# Reshaping a minibinder against a DUF3572 protein

The binder covers a mostly helical face of a DUF3572 domain-containing protein from Hyphomicrobiales. Leucine, isoleucine and alanine form the middle of this surface, with arginines along one rim and serines and an aspartate along the other.

Target sequence: MQSDRAESIGISALLFLAGDPQRLGRFLTLTGVGPQELRAEARSPHMLAAVLEHLLHDESLLLVFCASDGLPPEDIAPAQRLLAEMAGEIGDPEISA

Starting binder, 79 residues: MKKLERALEALAKLLRRMKKRGGFTREDIYEFLDQALDIILELFEYIKNHPGGNAEIAARIYRSLIREIRRIFRRFRRR

Here is the predicted structure of the unmutated complex.
């Protein structure tokens, strides 16, 4: 899985949630992310990974996303893993220190 | 609403630029997302603050607009 594709899948997932204010609101509530934080960090791998993790936790929502966006469901978990790895590599050393 | 208008204009300019060039870069993706988020969050906040009939109309426009943004982004993903 290339990082560009994982990024694109993450952005697609964020836009999918945003297409329904109730779904977007639930994501923000469950993660504790405010709207301004989402705007500031939406390009970050950790935010995109969080969006994909949210979908992976809800299989029916995940399948709706994949069908609506024409994405293979099998690509979502690898994309989430790559984004989480990118976030951990970028953030873990600096945040932990 | 001024942020919404600016975001829509910026998005239109970006799409015209990308069509003229025949491709997109990582920076194009980031700019697209930034403008899309301004649209999303502006409308999301509007719907929360205007309960009733105006909120219903805004929600319909919101869903329509986001659906179109998603369609455009899907083409970038495949291109």
């Amino acid at each position: 899985m290339q990082s560009d594709r994982a990024e694109s899948i993450g952005i697609s997932a964020l836009l999918f949630l945003a297409g329904d204010p109730q779904r977007l609101g639930r994501f923000l509530t469950l993660t504790g992310v405010g709207p301004q934080e989402l705007r500031a960090e939406a390009r970050s791998p950790h935010m995109l990974a969080a969006v994909l993790e949210h979908l992976l936790h809800d299989e029916s929502l995940l399948l709706v996303f994949c069908a609506s966006d024409g994405l293979p469901p099998e690509d979502i978990a690898p994309a989430q893993r790559l984004l989480a790895e990118m976030a951990g590599e970028i953030g873990d050393p600096e945040i932990s220190a | 609403m001024k942020k919404l208008e600016r975001a829509l204009e910026a998005l239109a300019k970006l799409l015209r630029r990308m069509k003229k060039r025949g491709g997109f870069t990582r920076e194009d993706i980031y700019e697209f997302l930034d403008q899309a988020l301004d649209i999303i969050l502006e409308l999301f906040e509007y719907i929360k603050n205007h309960p009733g009939g105006n909120a219903e109309i805004a929600a319909r426009i919101y869903r329509s607009l986001i659906r179109e943004i998603r369609r455009i982004f899907r083409r970038f993903r495949r291109r």

The binder's helix 2 runs past target Arg43 and Arg39 toward Leu28, while helix 3 crosses target Ala18, Leu15 and Ser12 and reaches Asp69. Every structure and binding outcome here is computed, and none is measured. Each step modifies the current lead, the best design up to that point.

## Step 1: Leu33→Phe + Leu37→Lys + Arg70→Leu

Binder Leu33 rests against target Ile11, Ala42 and Arg43, and Leu37 against target Leu14 and Ala42. Binder Arg70 covers target Leu15 and Phe16, hydrogen-bonds to Ser68 and pairs with Asp69.

This variant's predicted affinity sinks below that of the starting design. It has no reliable docked arrangement from which to read contacts. Burying lysine on a nonpolar patch is a plausible cause, though the three effects cannot be separated.

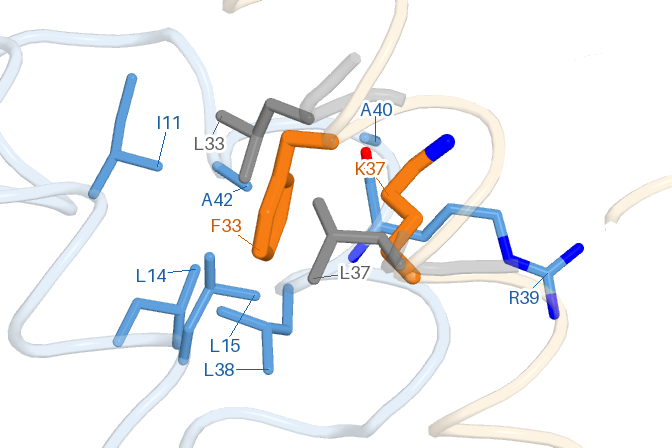
Leu33→Phe and Leu37→Lys laid onto the earlier pose near target Ile11, Leu14 and Ala42, with old side chains gray, new ones orange and target residues blue. In every panel, a dashed line is a polar contact in that particular model; the description keeps to bonds found in a majority of the models.

## Step 2: Tyr30→Arg + Glu45→Asp + Tyr62→Lys

Binder Tyr30 hydrogen-bonds to target Glu7 and leans on Arg43, while Glu45 grazes target Pro35. Binder Tyr62 covers target Ala18 and Pro21 and bonds to the Ala18 backbone.

Incorporating these substitutions is expected to reduce affinity. Arg30 puts positive charge beside target Arg43, Asp45 has no lasting contact, and Lys62 keeps the backbone bond without the ring's packing. Repulsion and lost packing may both contribute.

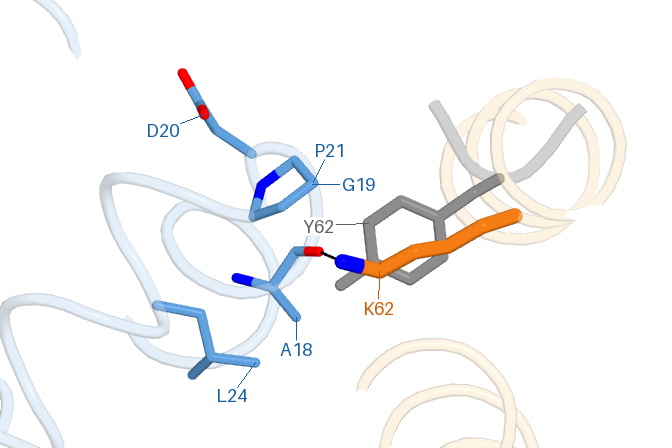
Tyr62→Lys beside target Ala18, Pro21 and Leu24.

## Step 3: Ala36→Gly

Ala36, in binder helix 2, only brushes target Leu15.

Ala36→Gly yields a binder predicted to grip the target more firmly, and it becomes the current lead. Glycine makes no steady contact, but its neighbours shift. Binder Tyr30 gains target Ile11, Leu33 gains target Leu15, and Leu41 trades target Pro35 for Leu38. Binder Leu37 and Ile40 lose their packing against target Ala42 and Ala18, respectively. Removing the methyl group perhaps lets the helix settle better.

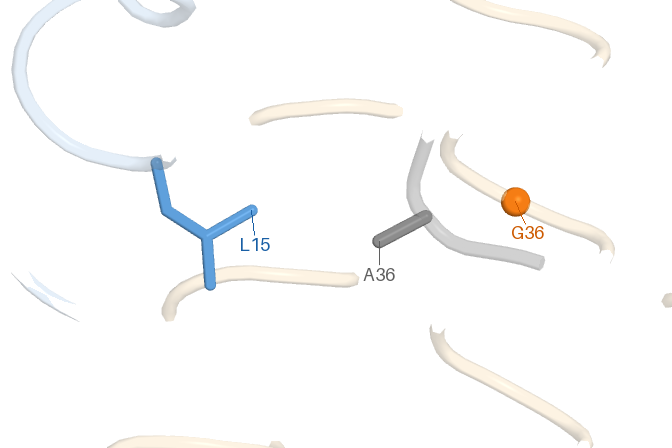
Ala36→Gly opposite target Leu15.

## Step 4: Arg70→Gln + Phe73→Trp

In binder helix 3, Arg70 lies over target Leu15 and Phe16 and pairs with Asp69. Binder Phe73 contacts target Ser8, Ile11 and Leu15.

Modelled binding moves upward, and both substitutions are carried forward. Gln70 exchanges the arginine's contacts for a hydrogen bond to the target's Leu15 backbone. Trp73 keeps the old ring's partners and adds packing and a hydrogen bond with target Ser12. An indole seems suited to this partly polar patch, but neither substitution is tested alone.

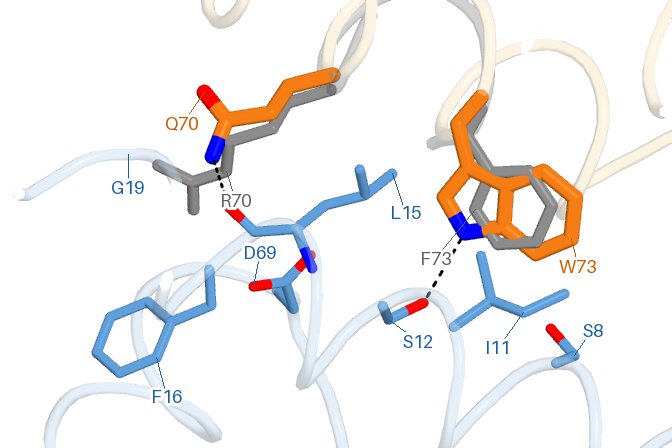
Arg70→Gln and Phe73→Trp with target Ser8, Ile11, Ser12, Leu15 and Asp69.

## Step 5: Leu37→Val

Binder Leu37, midway along helix 2, now sits against target Leu15.

The variant is predicted to lose a great deal of affinity. Val37 touches target Ala42 instead of Leu15. Valine is shorter and branches next to the backbone, so it probably fills this space poorly, and it is also less favorable in a helix.

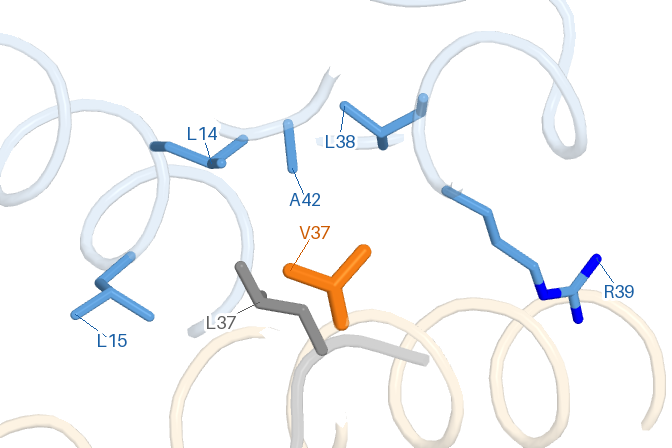
Leu37→Val among target Leu14, Leu15, Leu38 and Ala42.

## Step 6: Arg26→Met + Glu45→Tyr + Ile66→Leu

Binder Arg26 forms a salt bridge with target Asp4, Glu45 rests on target Pro35, and Ile66 covers target Ala18 and Gly19.

Computed affinity falls below that of the current lead. Tyr45 and Leu66 retain their partners, but Met26 loses steady contact and binder Leu37 slips off target Leu15. Either loss could account for the decline.

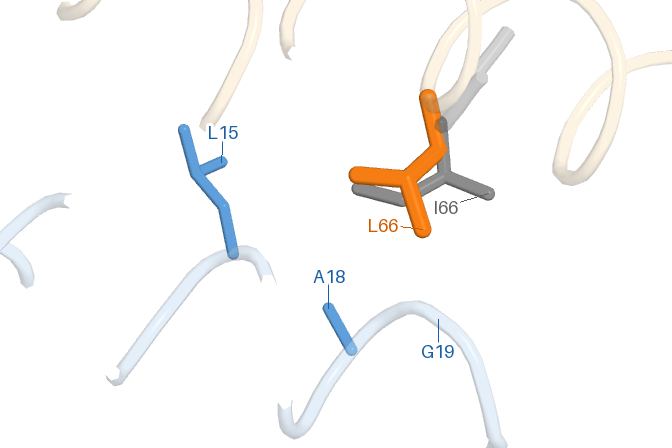
Ile66→Leu over target Leu15, Ala18 and Gly19.

## Step 7: Glu42→Asp + Arg77→Leu

Binder Glu42 pairs with target Arg39. Arg77, near the end of helix 3, hydrogen-bonds to target Ser12 and holds target Asp69 by both backbone and carboxylate.

Incorporating the pair is not expected to alter affinity appreciably, so the lead stands. Asp42 keeps its salt bridge, Leu77 only skims target Ser8 and Ser12, and binder Leu37 loses target Leu15. The arginine's network appears dispensable here, perhaps because exposed polar bonds compete with water.

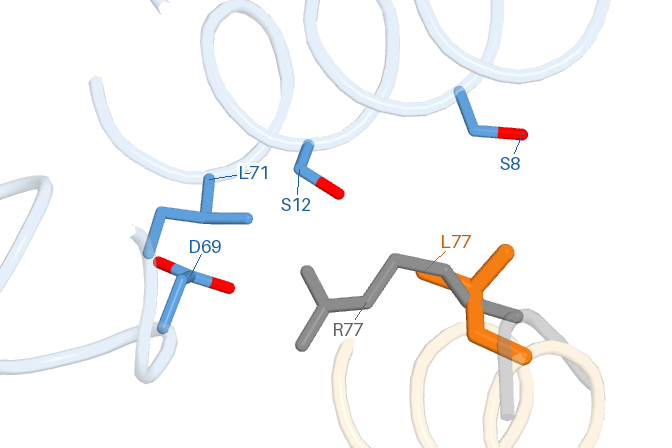
Arg77→Leu near target Ser8, Ser12 and Asp69.

## Step 8: Asp34→Glu + Leu37→Ile + Ile40→Phe

Along binder helix 2, Asp34 pairs with target Arg43, Leu37 contacts target Leu15, and Ile40 just reaches target Ala18.

The resulting binder is modelled to grip far less firmly. Glu34 loses the salt bridge, Ile37 moves to target Leu38 and Arg39, and Phe40 takes up target Pro21 and Leu24. Despite some new packing elsewhere, binder Phe44 loses target Pro21 and Glu42 loses target Arg39. Step 5 makes β-branching at position 37 a suspect, although crowding by Phe40 may contribute.

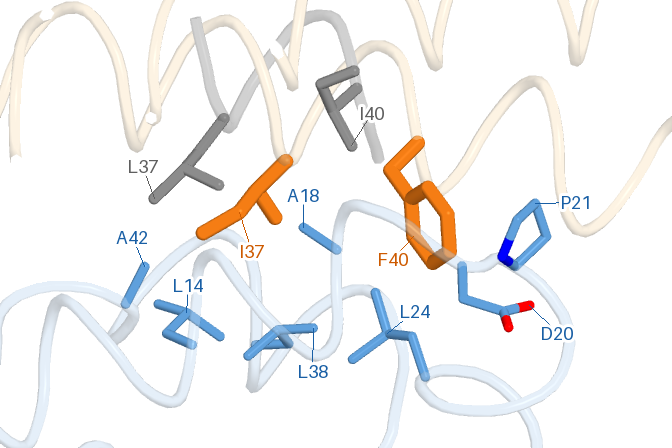
Leu37→Ile and Ile40→Phe with target Ala18, Pro21, Leu24 and Leu38.

## Step 9: Lys48→Gln

Lys48, late in binder helix 2, has no lasting partner on the target.

Predicted binding moves neither up nor down, and the substitution is not kept. Gln48 is equally unengaged, suggesting that this charge matters little.

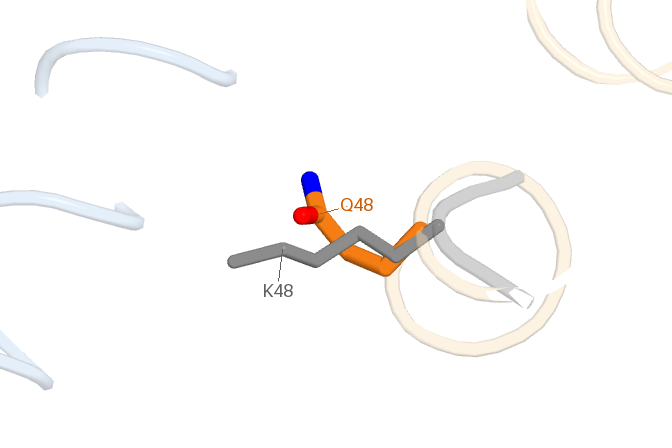
Lys48→Gln, with no target residue close enough to draw.

## Step 10: Lys3→Arg

Lys3, in binder helix 1, carries positive charge near target Arg39.

The variant is expected to keep about the affinity of the current lead, which stays in place. Arg3 leaves the same charge near Arg39, so any repulsion presumably persists.

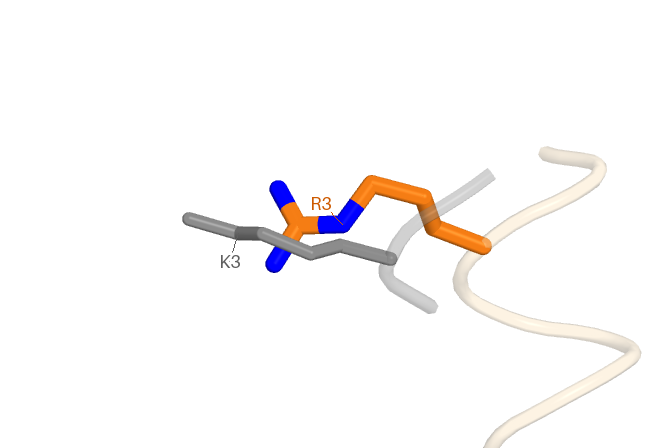
Lys3→Arg, with the old binder laid onto the new pose and no target residue close enough to draw.

## Step 11: Tyr62→Trp + Gln70→Arg + Arg77→Glu

On binder helix 3, Tyr62 engages target Ala18 and Pro21, Gln70 the target's Leu15 backbone, and Arg77 target Ser12 and Asp69.

Predicted affinity sinks far below that of the current lead. Trp62 adds target Leu24 and Arg70 recovers its starting contacts, but Glu77 bonds only to target Ser8. Since leucine is tolerated at 77, an acid near target Asp69 is a likelier problem than the missing arginine. Reversing part of step 4 may also cost something.

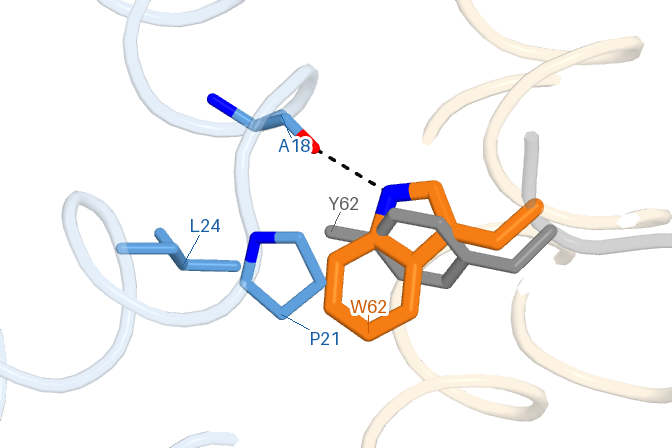
Tyr62→Trp against target Ala18, Pro21 and Leu24.

## Step 12: Ile47→Leu

Ile47, in binder helix 2, makes no consistent contact with the target.

Incorporating leucine leaves computed affinity essentially unaltered, and the lead is unchanged. Leu47 also stays off the interface, which probably explains the tolerance.

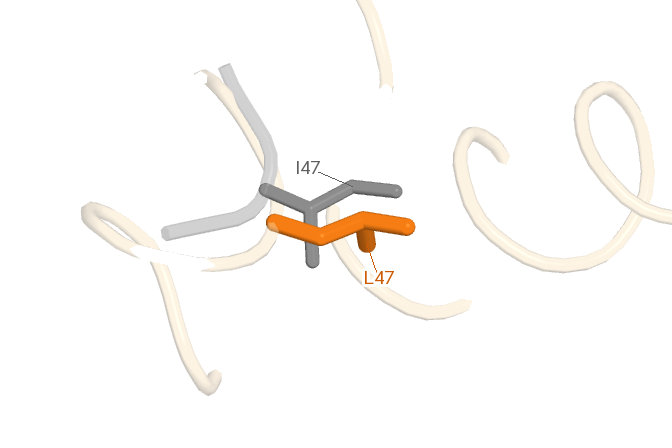
Ile47→Leu, with no target residue near enough to show.

## Step 13: Ile66→Pro + Ile69→Tyr

In the middle of binder helix 3, Ile66 covers target Ala18 and Gly19, and Ile69 meets target Leu15.

The pair yields a binder predicted to hold the target far less firmly. No trustworthy bound structure emerges. Proline lacks the backbone NH that a helix needs and probably distorts this one, while tyrosine may be too bulky for its site.

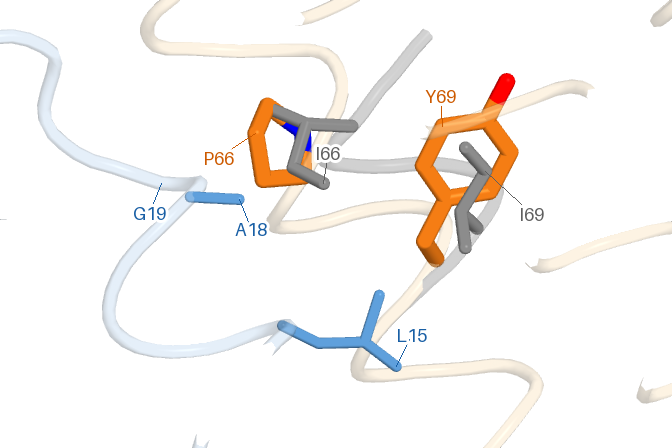
Ile66→Pro and Ile69→Tyr with target Leu15, Ala18 and Gly19.

## Step 14: Phe44→Trp

Binder Phe44, on helix 2, occupies a patch formed by target Pro21, Leu24, Gly25 and Leu28.

Modelled binding hardly moves, so phenylalanine stays. Trp44 keeps those partners, reaches target Pro35 and hydrogen-bonds to the Pro21 backbone. The added contacts bring no evident benefit, perhaps because the smaller ring already covers the useful surface.

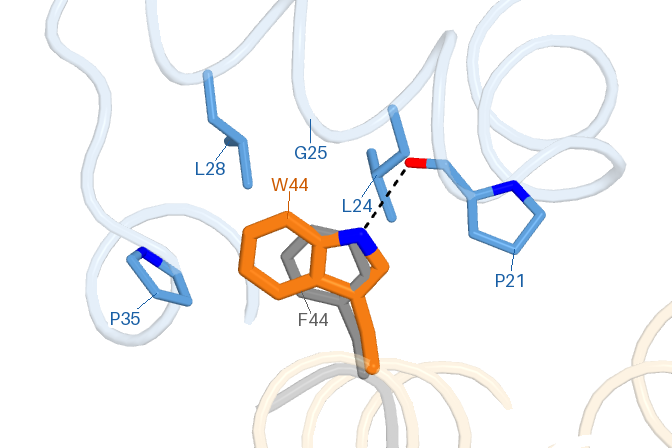
Phe44→Trp among target Pro21, Leu24, Gly25, Leu28 and Pro35.

## Step 15: Tyr30→Met + Glu42→Arg + Arg79→Gln

Binder Tyr30 bonds to target Glu7 and leans on Arg43, while Glu42 pairs with target Arg39. The binder's terminal Arg79 has no steady partner.

The variant is predicted to gain affinity and becomes the current lead. Met30 lies against target Ile11 and Arg43, and Gln79 remains free. Arg42 rests on target Arg39, replacing a salt bridge with like charges. Added packing may outweigh the lost polar bonds, but the contacts do not clearly explain the gain or single out a substitution.

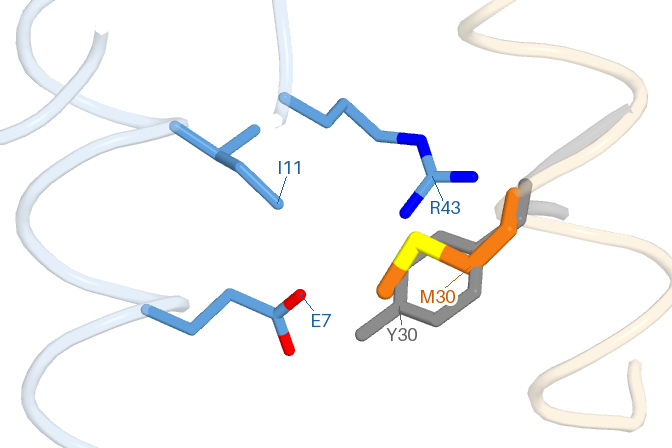
Tyr30→Met beside target Glu7, Ile11 and Arg43.

## Step 16: Met30→Gln + Phe44→Trp

Binder Met30 contacts target Ile11 and Arg43, and Phe44 still covers the target patch around Leu24.

Expected affinity stays about level with the current lead, and neither substitution is kept. Gln30 retains only target Arg43, while Trp44 repeats its contacts from step 14. Unless the two effects cancel, methionine's contact with Ile11 is not essential.

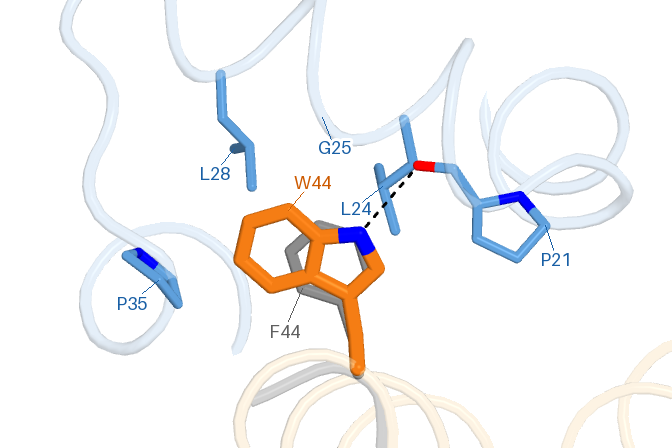
Phe44→Trp facing target Pro21, Leu24, Leu28 and Pro35.

## Step 17: Ile40→Met + Tyr62→Gln + Arg77→Ser

Binder Ile40 grazes target Ala18, Tyr62 holds target Ala18 and Pro21, and Arg77 links target Ser12 and Asp69.

Incorporating all three is predicted to reduce affinity sharply. Met40 settles onto target Ala18, but Gln62 loses the backbone bond and most of the packing, and Ser77 merely brushes target Ser8. Losing the aromatic ring is a plausible cause, consistent with step 2, though it is not isolated.

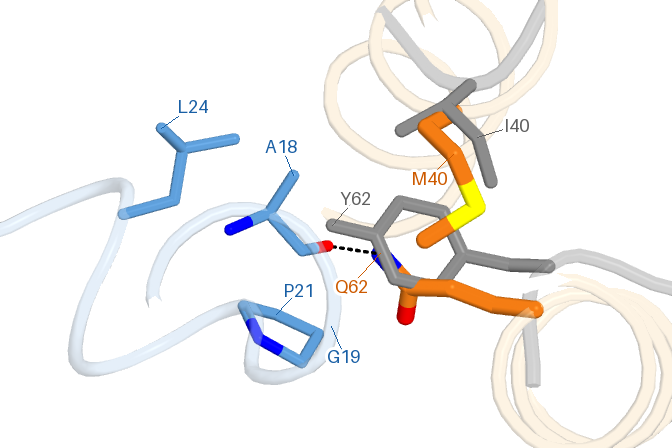
Ile40→Met and Tyr62→Gln near target Ala18, Gly19 and Pro21.

## Step 18: Arg26→Leu + Arg42→Val + Arg77→Asn

Binder Arg26 now pairs with target Glu7, Arg42 lies along target Arg39, and Arg77 engages target Ser12 and Asp69.

This binder's modelled grip is far weaker. Leu26 and Val42 make no lasting contacts, and Asn77 bonds only to target Ser8. Removing salt bridges from both helices at once may be too costly, and step 6 also casts suspicion on losing Arg26.

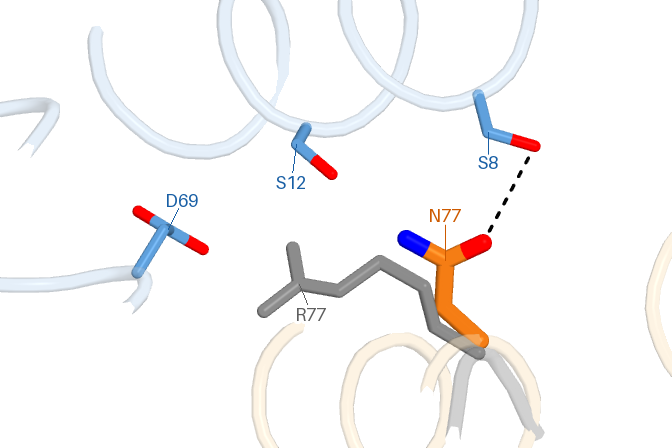
Arg77→Asn with target Ser8, Ser12 and Asp69.

## What this target wants

The best design overall comes from step 15, and its predicted binding is far better than that of the starting binder. It carries Tyr30→Met + Ala36→Gly + Glu42→Arg + Arg70→Gln + Phe73→Trp + Arg79→Gln.

Final sequence: MKKLERALEALAKLLRRMKKRGGFTREDIMEFLDQGLDIILRLFEYIKNHPGGNAEIAARIYRSLIREIQRIWRRFRRQ

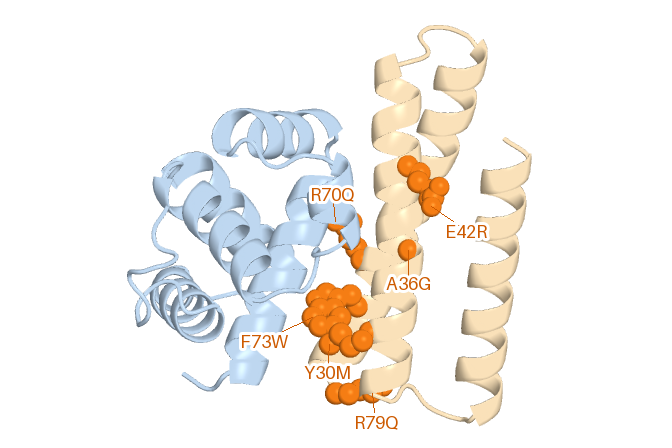
The final complex, with the target pale blue, the binder pale orange and side chains that differ from the start as orange spheres.

The predictions favor a nonpolar centre, built from binder Leu33, Leu37, Leu41, Ile66 and Ile69, over target Ile11, Leu15, Ala18 and Leu38. The clearest evidence, from single substitutions, supports glycine over alanine at binder position 36 and leucine over valine at 37.

Around that centre they favor aromatic binder residues: phenylalanine or tryptophan at 44, tyrosine at 62 for target Ala18 and Pro21, and tryptophan at 73 for target Ser12, together with glutamine at 70. At the rims, binder Arg26 appears worth keeping, and Asp34 and Asp38 complement target Arg43 and Arg39. Binder position 30 accepts methionine or glutamine, 42 accommodates either charge, and 3, 47 and 48 tolerate the mild changes tried.

The predictions discourage β-branched or charged residues at binder position 37, proline within helix 3, arginine at 30 and loss of the ring at 62. They also discourage acidic or small polar residues at 77, although leucine is tolerated there. Most of these warnings come from combined substitutions and remain tentative. Extra contacts alone do not ensure better predicted binding, so each substitution is best judged together with its effect on neighbouring side chains.